# Adapting a nanobody to a bacterial lipoyl-binding domain

The target is a lipoyl-binding domain-containing protein from Bacteria, and the binder is a nanobody whose residues are numbered sequentially along the chain shown.

Target sequence: MPGVIVEVRVEPGQEVAKGDILLILEAMKMQNEIRAADAGVVSAVHVAAHDTVGGGDKLVEFAPAAAAEE

Starting nanobody, the first incumbent: QVQLQESGGGLVQAGGSLRLSCAASGNISSLNPAGWYRQAPGKERELVAGINSFGRTNYADSVKGRFTISRDNAKNTVYLQMNSLKPEDTAVYYCAVIVFRDPRRSRFDTYWGQGTQVTVSS

Predicted structure:
Amino acid sequence: MPGVIVEVRVEPGQEVAKGDILLILEAMKMQNEIRAADAGVVSAVHVAAHDTVGGGDKLVEFAPAAAAEE
Amino acid sequence: QVQLQESGGGLVQAGGSLRLSCAASGNISSLNPAGWYRQAPGKERELVAGINSFGRTNYADSVKGRFTISRDNAKNTVYLQMNSLKPEDTAVYYCAVIVFRDPRRSRFDTYWGQGTQVTVSS
Repeated sequence: MPGVIVEVRVEPGQEVAKGDILLILEAMKMQNEIRAADAGVVSAVHVAAHDTVGGGDKLVEFAPAAAAEE
Repeated sequence: QVQLQESGGGLVQAGGSLRLSCAASGNISSLNPAGWYRQAPGKERELVAGINSFGRTNYADSVKGRFTISRDNAKNTVYLQMNSLKPEDTAVYYCAVIVFRDPRRSRFDTYWGQGTQVTVSS
């Protein structure tokens, strides 16, 4: 099922805490807040407001998991 | 890998009730949104009900007042209570979820259940 990006609330380089809103997605005819599951640093944002997204599309990436992280 | 386990379908007489369940398992951060679709023979799959992480809901006009969607976030489970069932509700019902796995890679991942048959006899 497709979704539509309503708003993106983060930028590359931005630190987020657990629960911070990353973006607002319209799906199932509702707006849905997509939130960070854990604290991290955004490394890439692959979507913009009004984009249509489908299964498998990247939305937000965080700093790579390396052996020294955590 | 996310897996969806649907249950609760079956045969019921008109006016009866059924409760569908969809349990999500695997490496998941959240289900947002989750919902139910249905497909009758020869028809397109249609949204029946959806629920987001704040508990907001949306219903197809044909089921408003009869169906109630709910969720249990601790169990990653979504329910559809179907009351006052009509023969027109006969269809395969599919659970659908958008799943965010691993906070390092946020993707628009959609998962579908295998479907559960609901048959309403007059």

The structures and binding effects described here are plausible, but all of them are computed predictions and none has been measured.

## Step 1. p.Arg104Lys

The first mutation, p.Arg104Lys, replaces one long, positively charged side chain with another in CDR3 of the binder. It is predicted to leave binding essentially unchanged, so the starting design remains the incumbent. In the incumbent, the backbone of the binder's Arg104 hydrogen-bonds with the backbone of the target's Phe62, and Lys104 keeps that bond. Elsewhere, the binder's Pro33 gains a contact with the target's Met30. The likely reason for the neutral result is that the substitution preserves both the positive charge and most of the length of the side chain.

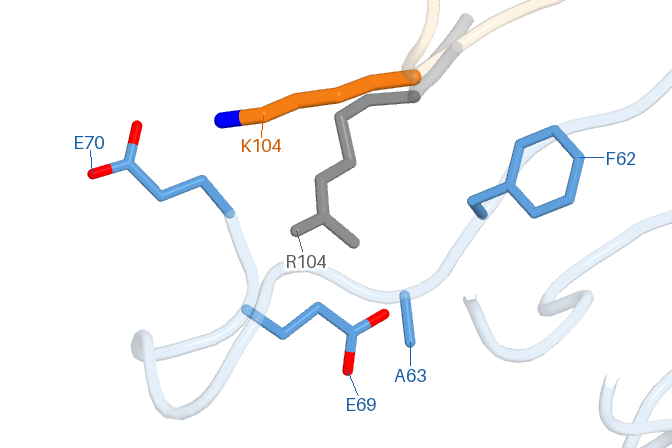
Close-up of p.Arg104Lys with the target's Phe62, Ala63, Glu69 and Glu70; the old side chain is gray, the new one orange and the target's residues blue. Here and below, any dashes link polar atoms that lie close in one sampled model; only those that persist from model to model count as bonds in the text.

## Step 2. p.Arg105Gln

The mutation p.Arg105Gln, at the next position in CDR3, exchanges a charged side chain for a shorter, neutral but still polar one. By the score it is level with the incumbent, which stays in place. The binder's Arg105 makes only slight contact with the target's Val60 and Phe62. Gln105 instead rests against the target's Lys58 and Glu61, and the binder's Pro33 again reaches Met30. The extra contacts bring no predicted gain. A polar side chain is probably at ease beside these two charged target residues, which would explain why losing the arginine costs nothing noticeable.

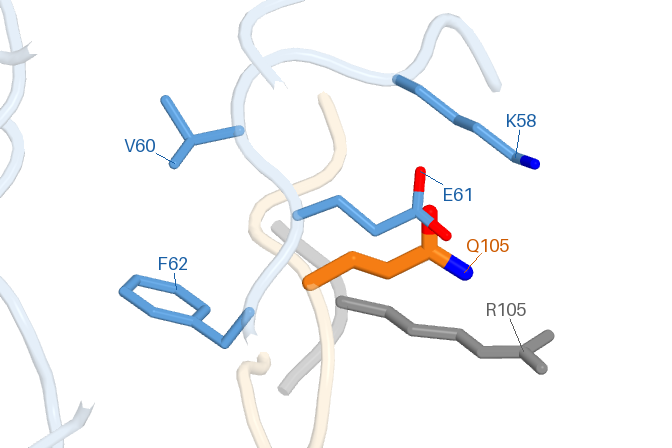
Close-up of p.Arg105Gln with the target's Lys58, Val60, Glu61 and Phe62.

## Step 3. p.Gly50Ser

In CDR2 of the binder, p.Gly50Ser adds a small hydroxyl-bearing side chain where there was none. The prediction shows no real difference in binding, and the incumbent is kept. Gly50 only grazes the target's Met28 and Met30. Ser50 sits more firmly against both, and its side chain hydrogen-bonds to the backbone of Met28. On paper this is a richer set of contacts, yet the score does not reward it, and the contacts do not say why. The step is a useful reminder that one added hydrogen bond need not translate into stronger predicted binding.

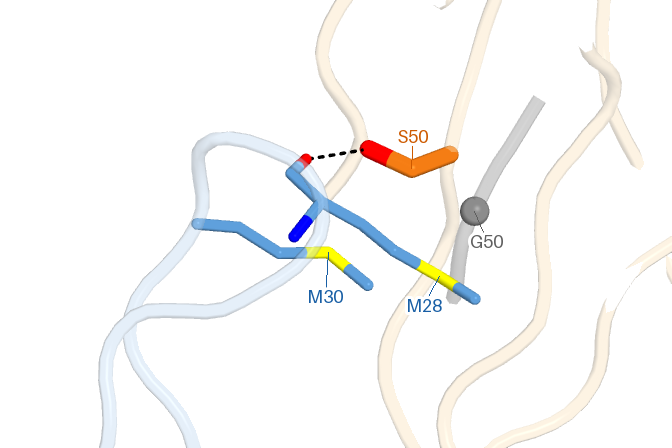
Close-up of p.Gly50Ser with the target's Met28 and Met30.

## Step 4. p.Arg107Lys

The mutation p.Arg107Lys is another exchange of one positive side chain for another, again in CDR3. It comes out even with the incumbent, which is not replaced. The side chain of the binder's Arg107 hydrogen-bonds to the backbone of the target's Gly56 and lies against Lys58, a residue of like charge. Lys107 gives up both of these contacts and settles against the target's Asp57. The losses and gains may roughly cancel: a hydrogen bond disappears, but the positive charge moves away from Lys58 and towards an acidic residue.

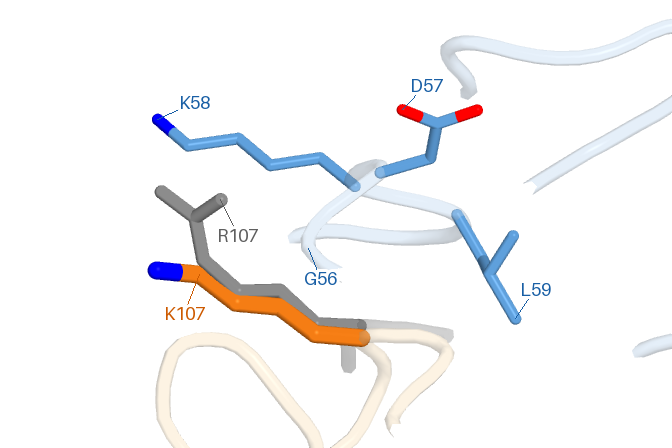
Close-up of p.Arg107Lys with the target's Gly56, Asp57, Lys58 and Leu59.

## Step 5. p.Ser106Val

The mutation p.Ser106Val replaces a small polar residue in CDR3 with a branched hydrophobic one. It is predicted to improve binding and becomes the new incumbent. The backbone of the binder's Ser106 pairs with the backbones of the target's Leu59 and Val60, while its side chain touches Val60. Val106 retains the backbone hydrogen bonds and the Val60 contact, and adds a contact with Leu59. The gain plausibly comes from placing a larger nonpolar side chain against two nonpolar target residues without disturbing the backbone pairing.

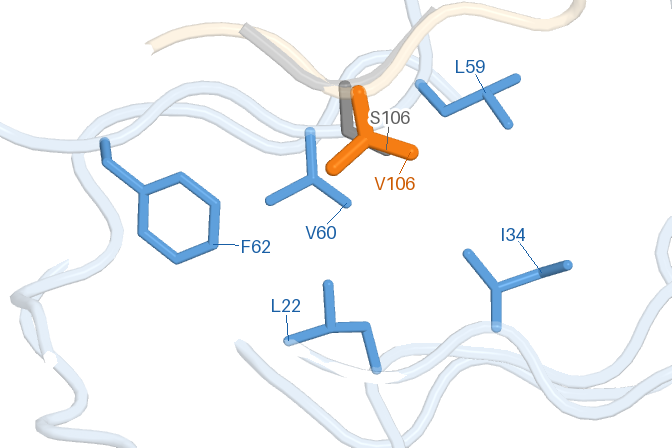
Close-up of p.Ser106Val with the target's Leu22, Ile34, Leu59, Val60 and Phe62.

## Step 6. p.Ala34His

In CDR1 of the binder, p.Ala34His introduces a larger, aromatic and more polar side chain. The score does not separate it from the incumbent, so Ala34 is retained. The binder's Ala34 lies at the margin of the interface, with only a light touch on the target's Met28. His34 does little more, brushing Met28 and Met30. Elsewhere, the binder's Arg104 loses its contact with the target's Pro64. Since neither side chain engages the target closely, a small effect is unsurprising.

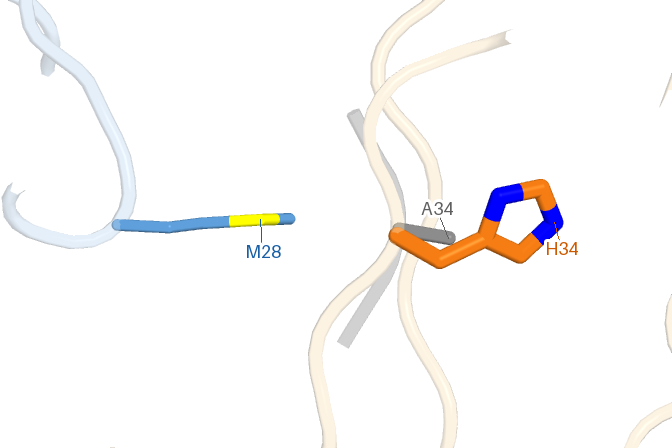
Close-up of p.Ala34His with the target's Met28.

## Step 7. p.Phe108His

The mutation p.Phe108His puts a smaller, more polar ring in place of a phenylalanine in CDR3. It is expected to hurt binding, and the incumbent stands. The binder's Phe108 is among the most heavily engaged residues of the interface: its side chain lies against the target's Pro2, Gly3, Leu25, Val53, Gly54 and Leu59, and its backbone hydrogen-bonds with the backbones of Gly56 and Asp57. The model of the His108 variant is too uncertain for its contacts to be read. The most likely cause of the loss is that histidine fills a largely nonpolar site less well than phenylalanine.

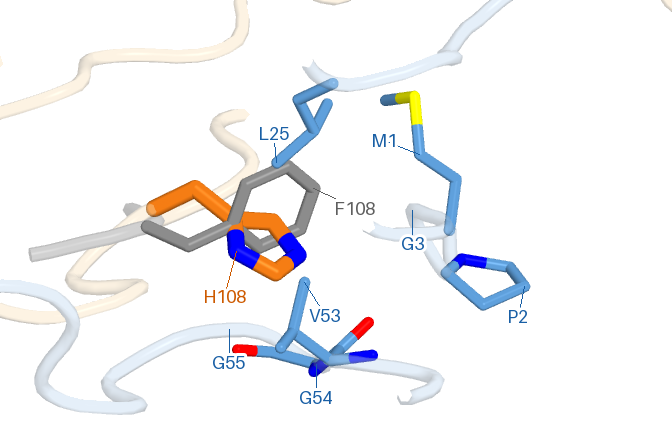
Close-up of p.Phe108His, with the variant laid onto the earlier design's pose, and the target's Met1, Pro2, Gly3, Leu25, Val53, Gly54 and Gly55.

## Step 8. p.Phe54Tyr

The mutation p.Phe54Tyr keeps the aromatic ring in CDR2 of the binder and adds a hydroxyl group. It comes out ahead in the prediction and is carried forward as the incumbent. Both Phe54 and Tyr54 lie against the target's Glu33, and the model shows no new hydrogen bond at this position. Elsewhere, the binder's Arg105 loses a contact with Glu61. The contact list alone therefore does not account for the improvement, although a ring with a polar group may be better suited than a purely hydrophobic one to a charged neighbor.

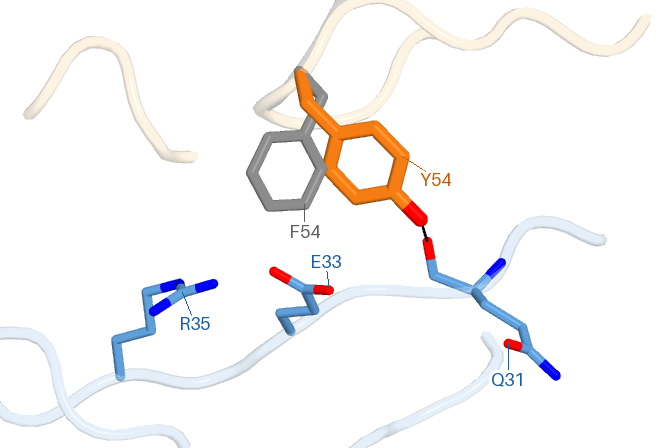
Close-up of p.Phe54Tyr with the target's Gln31, Glu33 and Arg35.

## Step 9. p.Gly35Ile

In CDR1 of the binder, p.Gly35Ile replaces the smallest residue with a bulky, branched one. It is far inferior by the score, and the incumbent is unchanged. Gly35 just grazes the target's Met28, whereas Ile35 presses against Met28 and Met30. The whole pose shifts at the same time. The binder's Pro33 loses Asn32, Leu47 loses Met28, and the backbone of Arg104 pairs with Leu59 instead of Phe62. Tyr37 does gain Met28, and Phe100 gains Asn32. The added bulk probably forces this rearrangement, and the new nonpolar contacts do not make up for it.

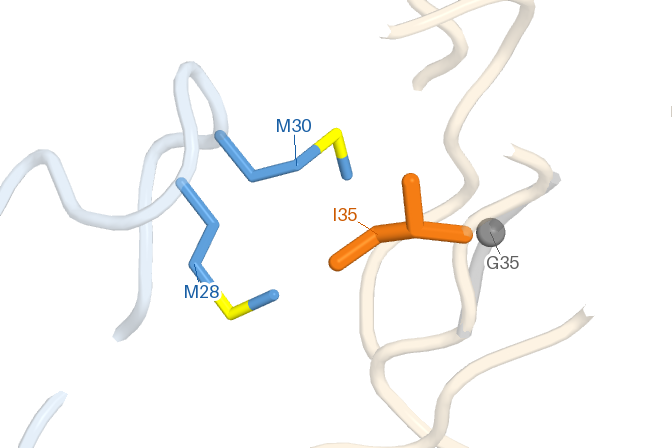
Close-up of p.Gly35Ile, with the old binder laid onto the new pose, and the target's Met28 and Met30.

## Step 10. p.Asp102Thr

The mutation p.Asp102Thr removes a negative charge from CDR3 and leaves a small polar side chain. It is predicted to impair binding and is not adopted. The binder's Asp102 has no steady contact with the target, while Thr102 lies against Ala37. In addition, the side chain of the binder's Asp109 gains a hydrogen bond to the backbone of the target's Gly56. Judged by contacts alone, the variant should be no poorer than the incumbent, so the predicted loss remains unexplained.

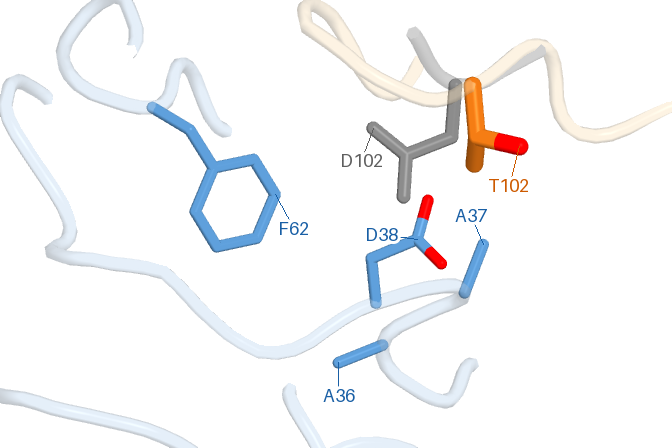
Close-up of p.Asp102Thr with the target's Ala36, Ala37, Asp38 and Phe62.

## Step 11. p.Asn52Arg

In CDR2 of the binder, p.Asn52Arg exchanges a compact polar side chain for a long, positively charged one. It falls behind in the prediction, and Asn52 stays. The side chain of Asn52 hydrogen-bonds to the backbone of the target's Gln31 and touches Met30. Arg52 instead hydrogen-bonds to Gln31's side chain and forms a salt bridge with Glu33. The pose shifts, however: the binder's Tyr54 loses Glu33, Leu47 loses Met28 and Val106 loses Val60, though Tyr37 gains Met28 and Arg105 gains Lys58. The larger side chain seems to win its salt bridge at the expense of contacts around it.

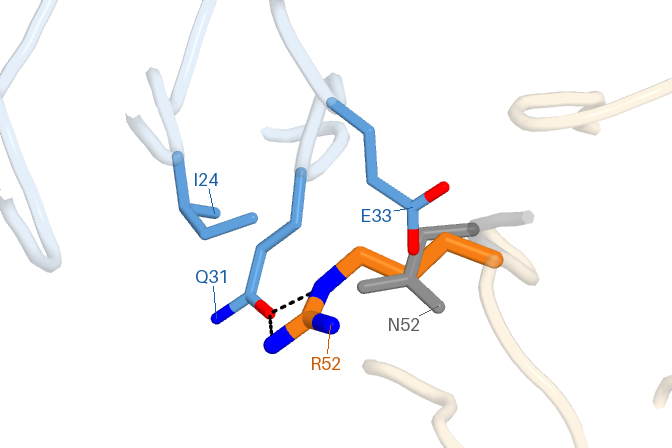
Close-up of p.Asn52Arg, with the old binder laid onto the new pose, and the target's Ile24, Gln31 and Glu33.

## Step 12. p.Asp102Thr/p.Asp109Tyr

This step combines p.Asp102Thr with p.Asp109Tyr, which places a large aromatic residue further along CDR3. The pair is on a par with the incumbent, which is retained. Thr102 now only skims the target's Ala37, while Tyr109 lies against Gly56, which Asp109 scarcely reaches. Elsewhere, the binder's Tyr54 hydrogen-bonds to Glu33, Phe100 touches Leu25, and Arg105 forms a salt bridge with Glu61. Because p.Asp102Thr alone is predicted to impair the same incumbent, p.Asp109Tyr appears to offset that loss, perhaps through its larger contact surface.

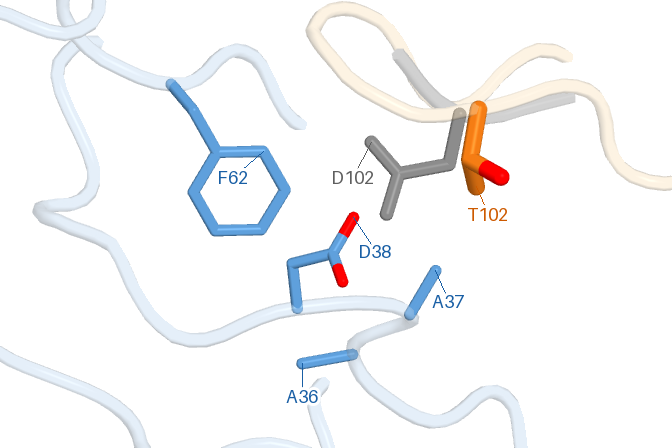
Close-up of p.Asp102Thr, from the double mutant, with the target's Ala36, Ala37, Asp38 and Phe62.

## Step 13. p.Thr110Phe

The mutation p.Thr110Phe replaces a small polar residue near the end of CDR3 with a large aromatic one. It is expected to help binding and becomes the incumbent. Thr110 and Phe110 both lie against the target's Met1. Around them, the binder's Tyr37 gains Met28 and Arg107 gains Asp57, while Asn52 loses Met30 and Phe108 loses Pro2. The improvement is reasonably attributed to the broader nonpolar surface that phenylalanine offers to the methionine.

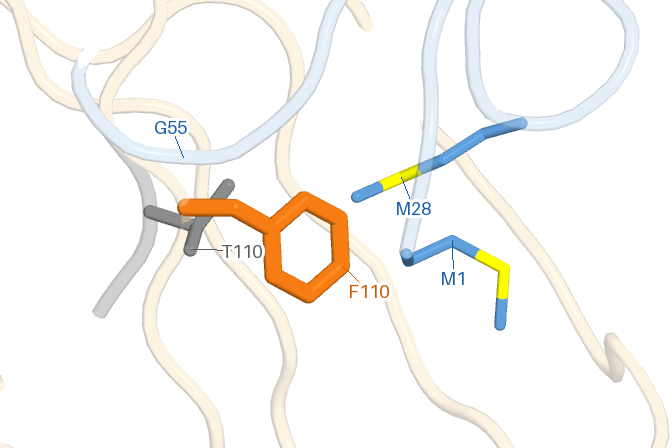
Close-up of p.Thr110Phe with the target's Met1, Met28 and Gly55.

## Step 14. p.Arg104Ser

The mutation p.Arg104Ser returns to a CDR3 position seen earlier, this time cutting the side chain short and removing its charge. It is predicted to impair binding severely, and the incumbent keeps Arg104. The backbone hydrogen bond between this binder residue and the target's Phe62 survives, so its loss cannot be the cause. What disappears is the long, positive side chain, which lysine preserved at no predicted cost in Step 1. That side chain probably matters, even though the listed contacts do not show how.

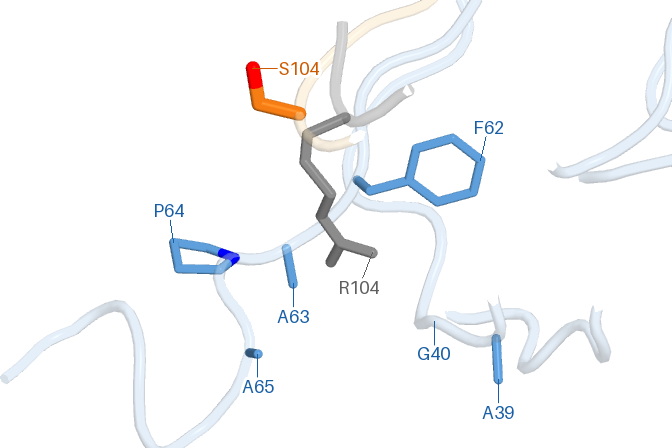
Close-up of p.Arg104Ser with the target's Ala39, Gly40, Phe62, Ala63, Pro64 and Ala65.

## Step 15. p.Arg105Phe

The mutation p.Arg105Phe places an aromatic, hydrophobic side chain in CDR3 where glutamine was tried before. It is inferior to the incumbent by the score and is dropped. Arg105 only skims the target's Val60 and Glu61, while Phe105 lies against Lys58 and Glu61. The binder's Arg104 gains a salt bridge with Glu61, a side-chain hydrogen bond to the backbone of Phe62 and a contact with Pro64, but Arg107 loses Asp57. Gln105 met the same two charged residues without a predicted penalty, so the hydrophobic character of phenylalanine is the likelier problem.

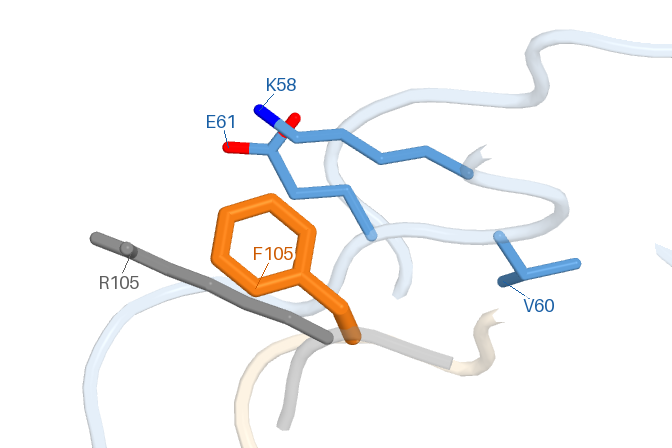
Close-up of p.Arg105Phe with the target's Lys58, Val60 and Glu61.

## Step 16. p.Pro103Arg/p.Asp109Glu

The last step pairs p.Pro103Arg with p.Asp109Glu, both in CDR3. Together they are superior to the incumbent by the score, and both are kept. Pro103 only skims the target's Ala37, Asp38 and Phe62. Arg103 forms a salt bridge with Asp38, hydrogen-bonds through its side chain to the backbone of Ala37 and lies against that residue, although it also comes near the like-charged Lys18. Residue 109 just grazes Gly56 before and after. Elsewhere, the binder's Arg105 gains Glu61 and Val106 loses Val60. The new charge pairing is a plausible source of the gain, but the two mutations are not tested separately.

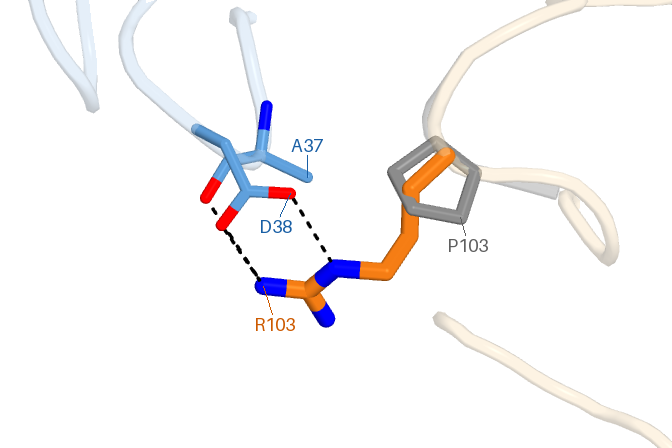
Close-up of p.Pro103Arg with the target's Ala37 and Asp38.

## The final design

The last incumbent is the best design overall. It carries p.Phe54Tyr, p.Pro103Arg, p.Ser106Val, p.Asp109Glu and p.Thr110Phe, and is predicted to bind far better than the starting nanobody.

Final nanobody: QVQLQESGGGLVQAGGSLRLSCAASGNISSLNPAGWYRQAPGKERELVAGINSYGRTNYADSVKGRFTISRDNAKNTVYLQMNSLKPEDTAVYYCAVIVFRDRRRVRFEFYWGQGTQVTVSS

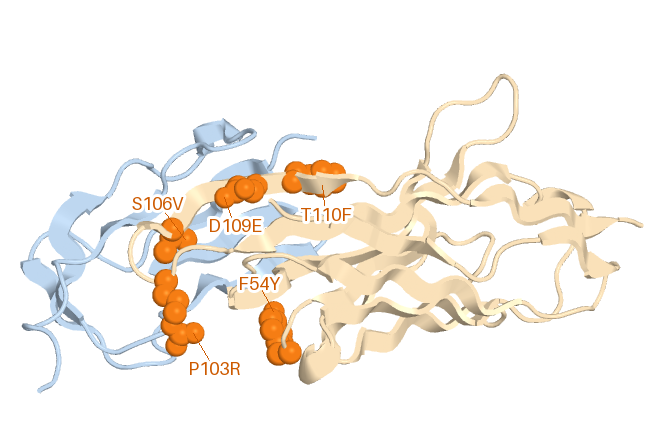
The whole final complex, with the target in pale blue, the binder in pale orange and the side chains that differ from the start shown as orange spheres.

## What this target wants from a binder

The predictions favor a binder that holds the target chiefly through CDR3. Position 108 carries the broadest contact and favors phenylalanine over histidine, against a mostly nonpolar site around Leu25, Val53 and Leu59. Position 106 favors valine over serine beside Leu59, with its backbone pairing intact, and position 110 favors a large aromatic residue against Met1.

Charge matters at the edges. Position 104 appears to need a long, positive side chain: lysine is tolerated, whereas serine is heavily penalized. Position 107 accepts either arginine or lysine. Position 105 tolerates arginine or glutamine, but a hydrophobic ring there is disfavored. Arginine at position 103 may help by pairing with Asp38, though its effect is not separated from that of Glu109. Asp102 is best left alone, for reasons the contacts do not reveal.

In CDR2, tyrosine is preferred to phenylalanine at position 54 beside Glu33, and Asn52 is preferred to a longer, charged arginine. In CDR1, position 35 should remain glycine, because bulk there goes with a shifted pose and a large predicted loss. Changes at positions 34 and 50 make little difference. The broader lesson is that added contacts are not enough: several variants gain them and are still predicted to bind no better, or worse. The predictions favor side chains that match their surroundings and leave the rest of the interface in place.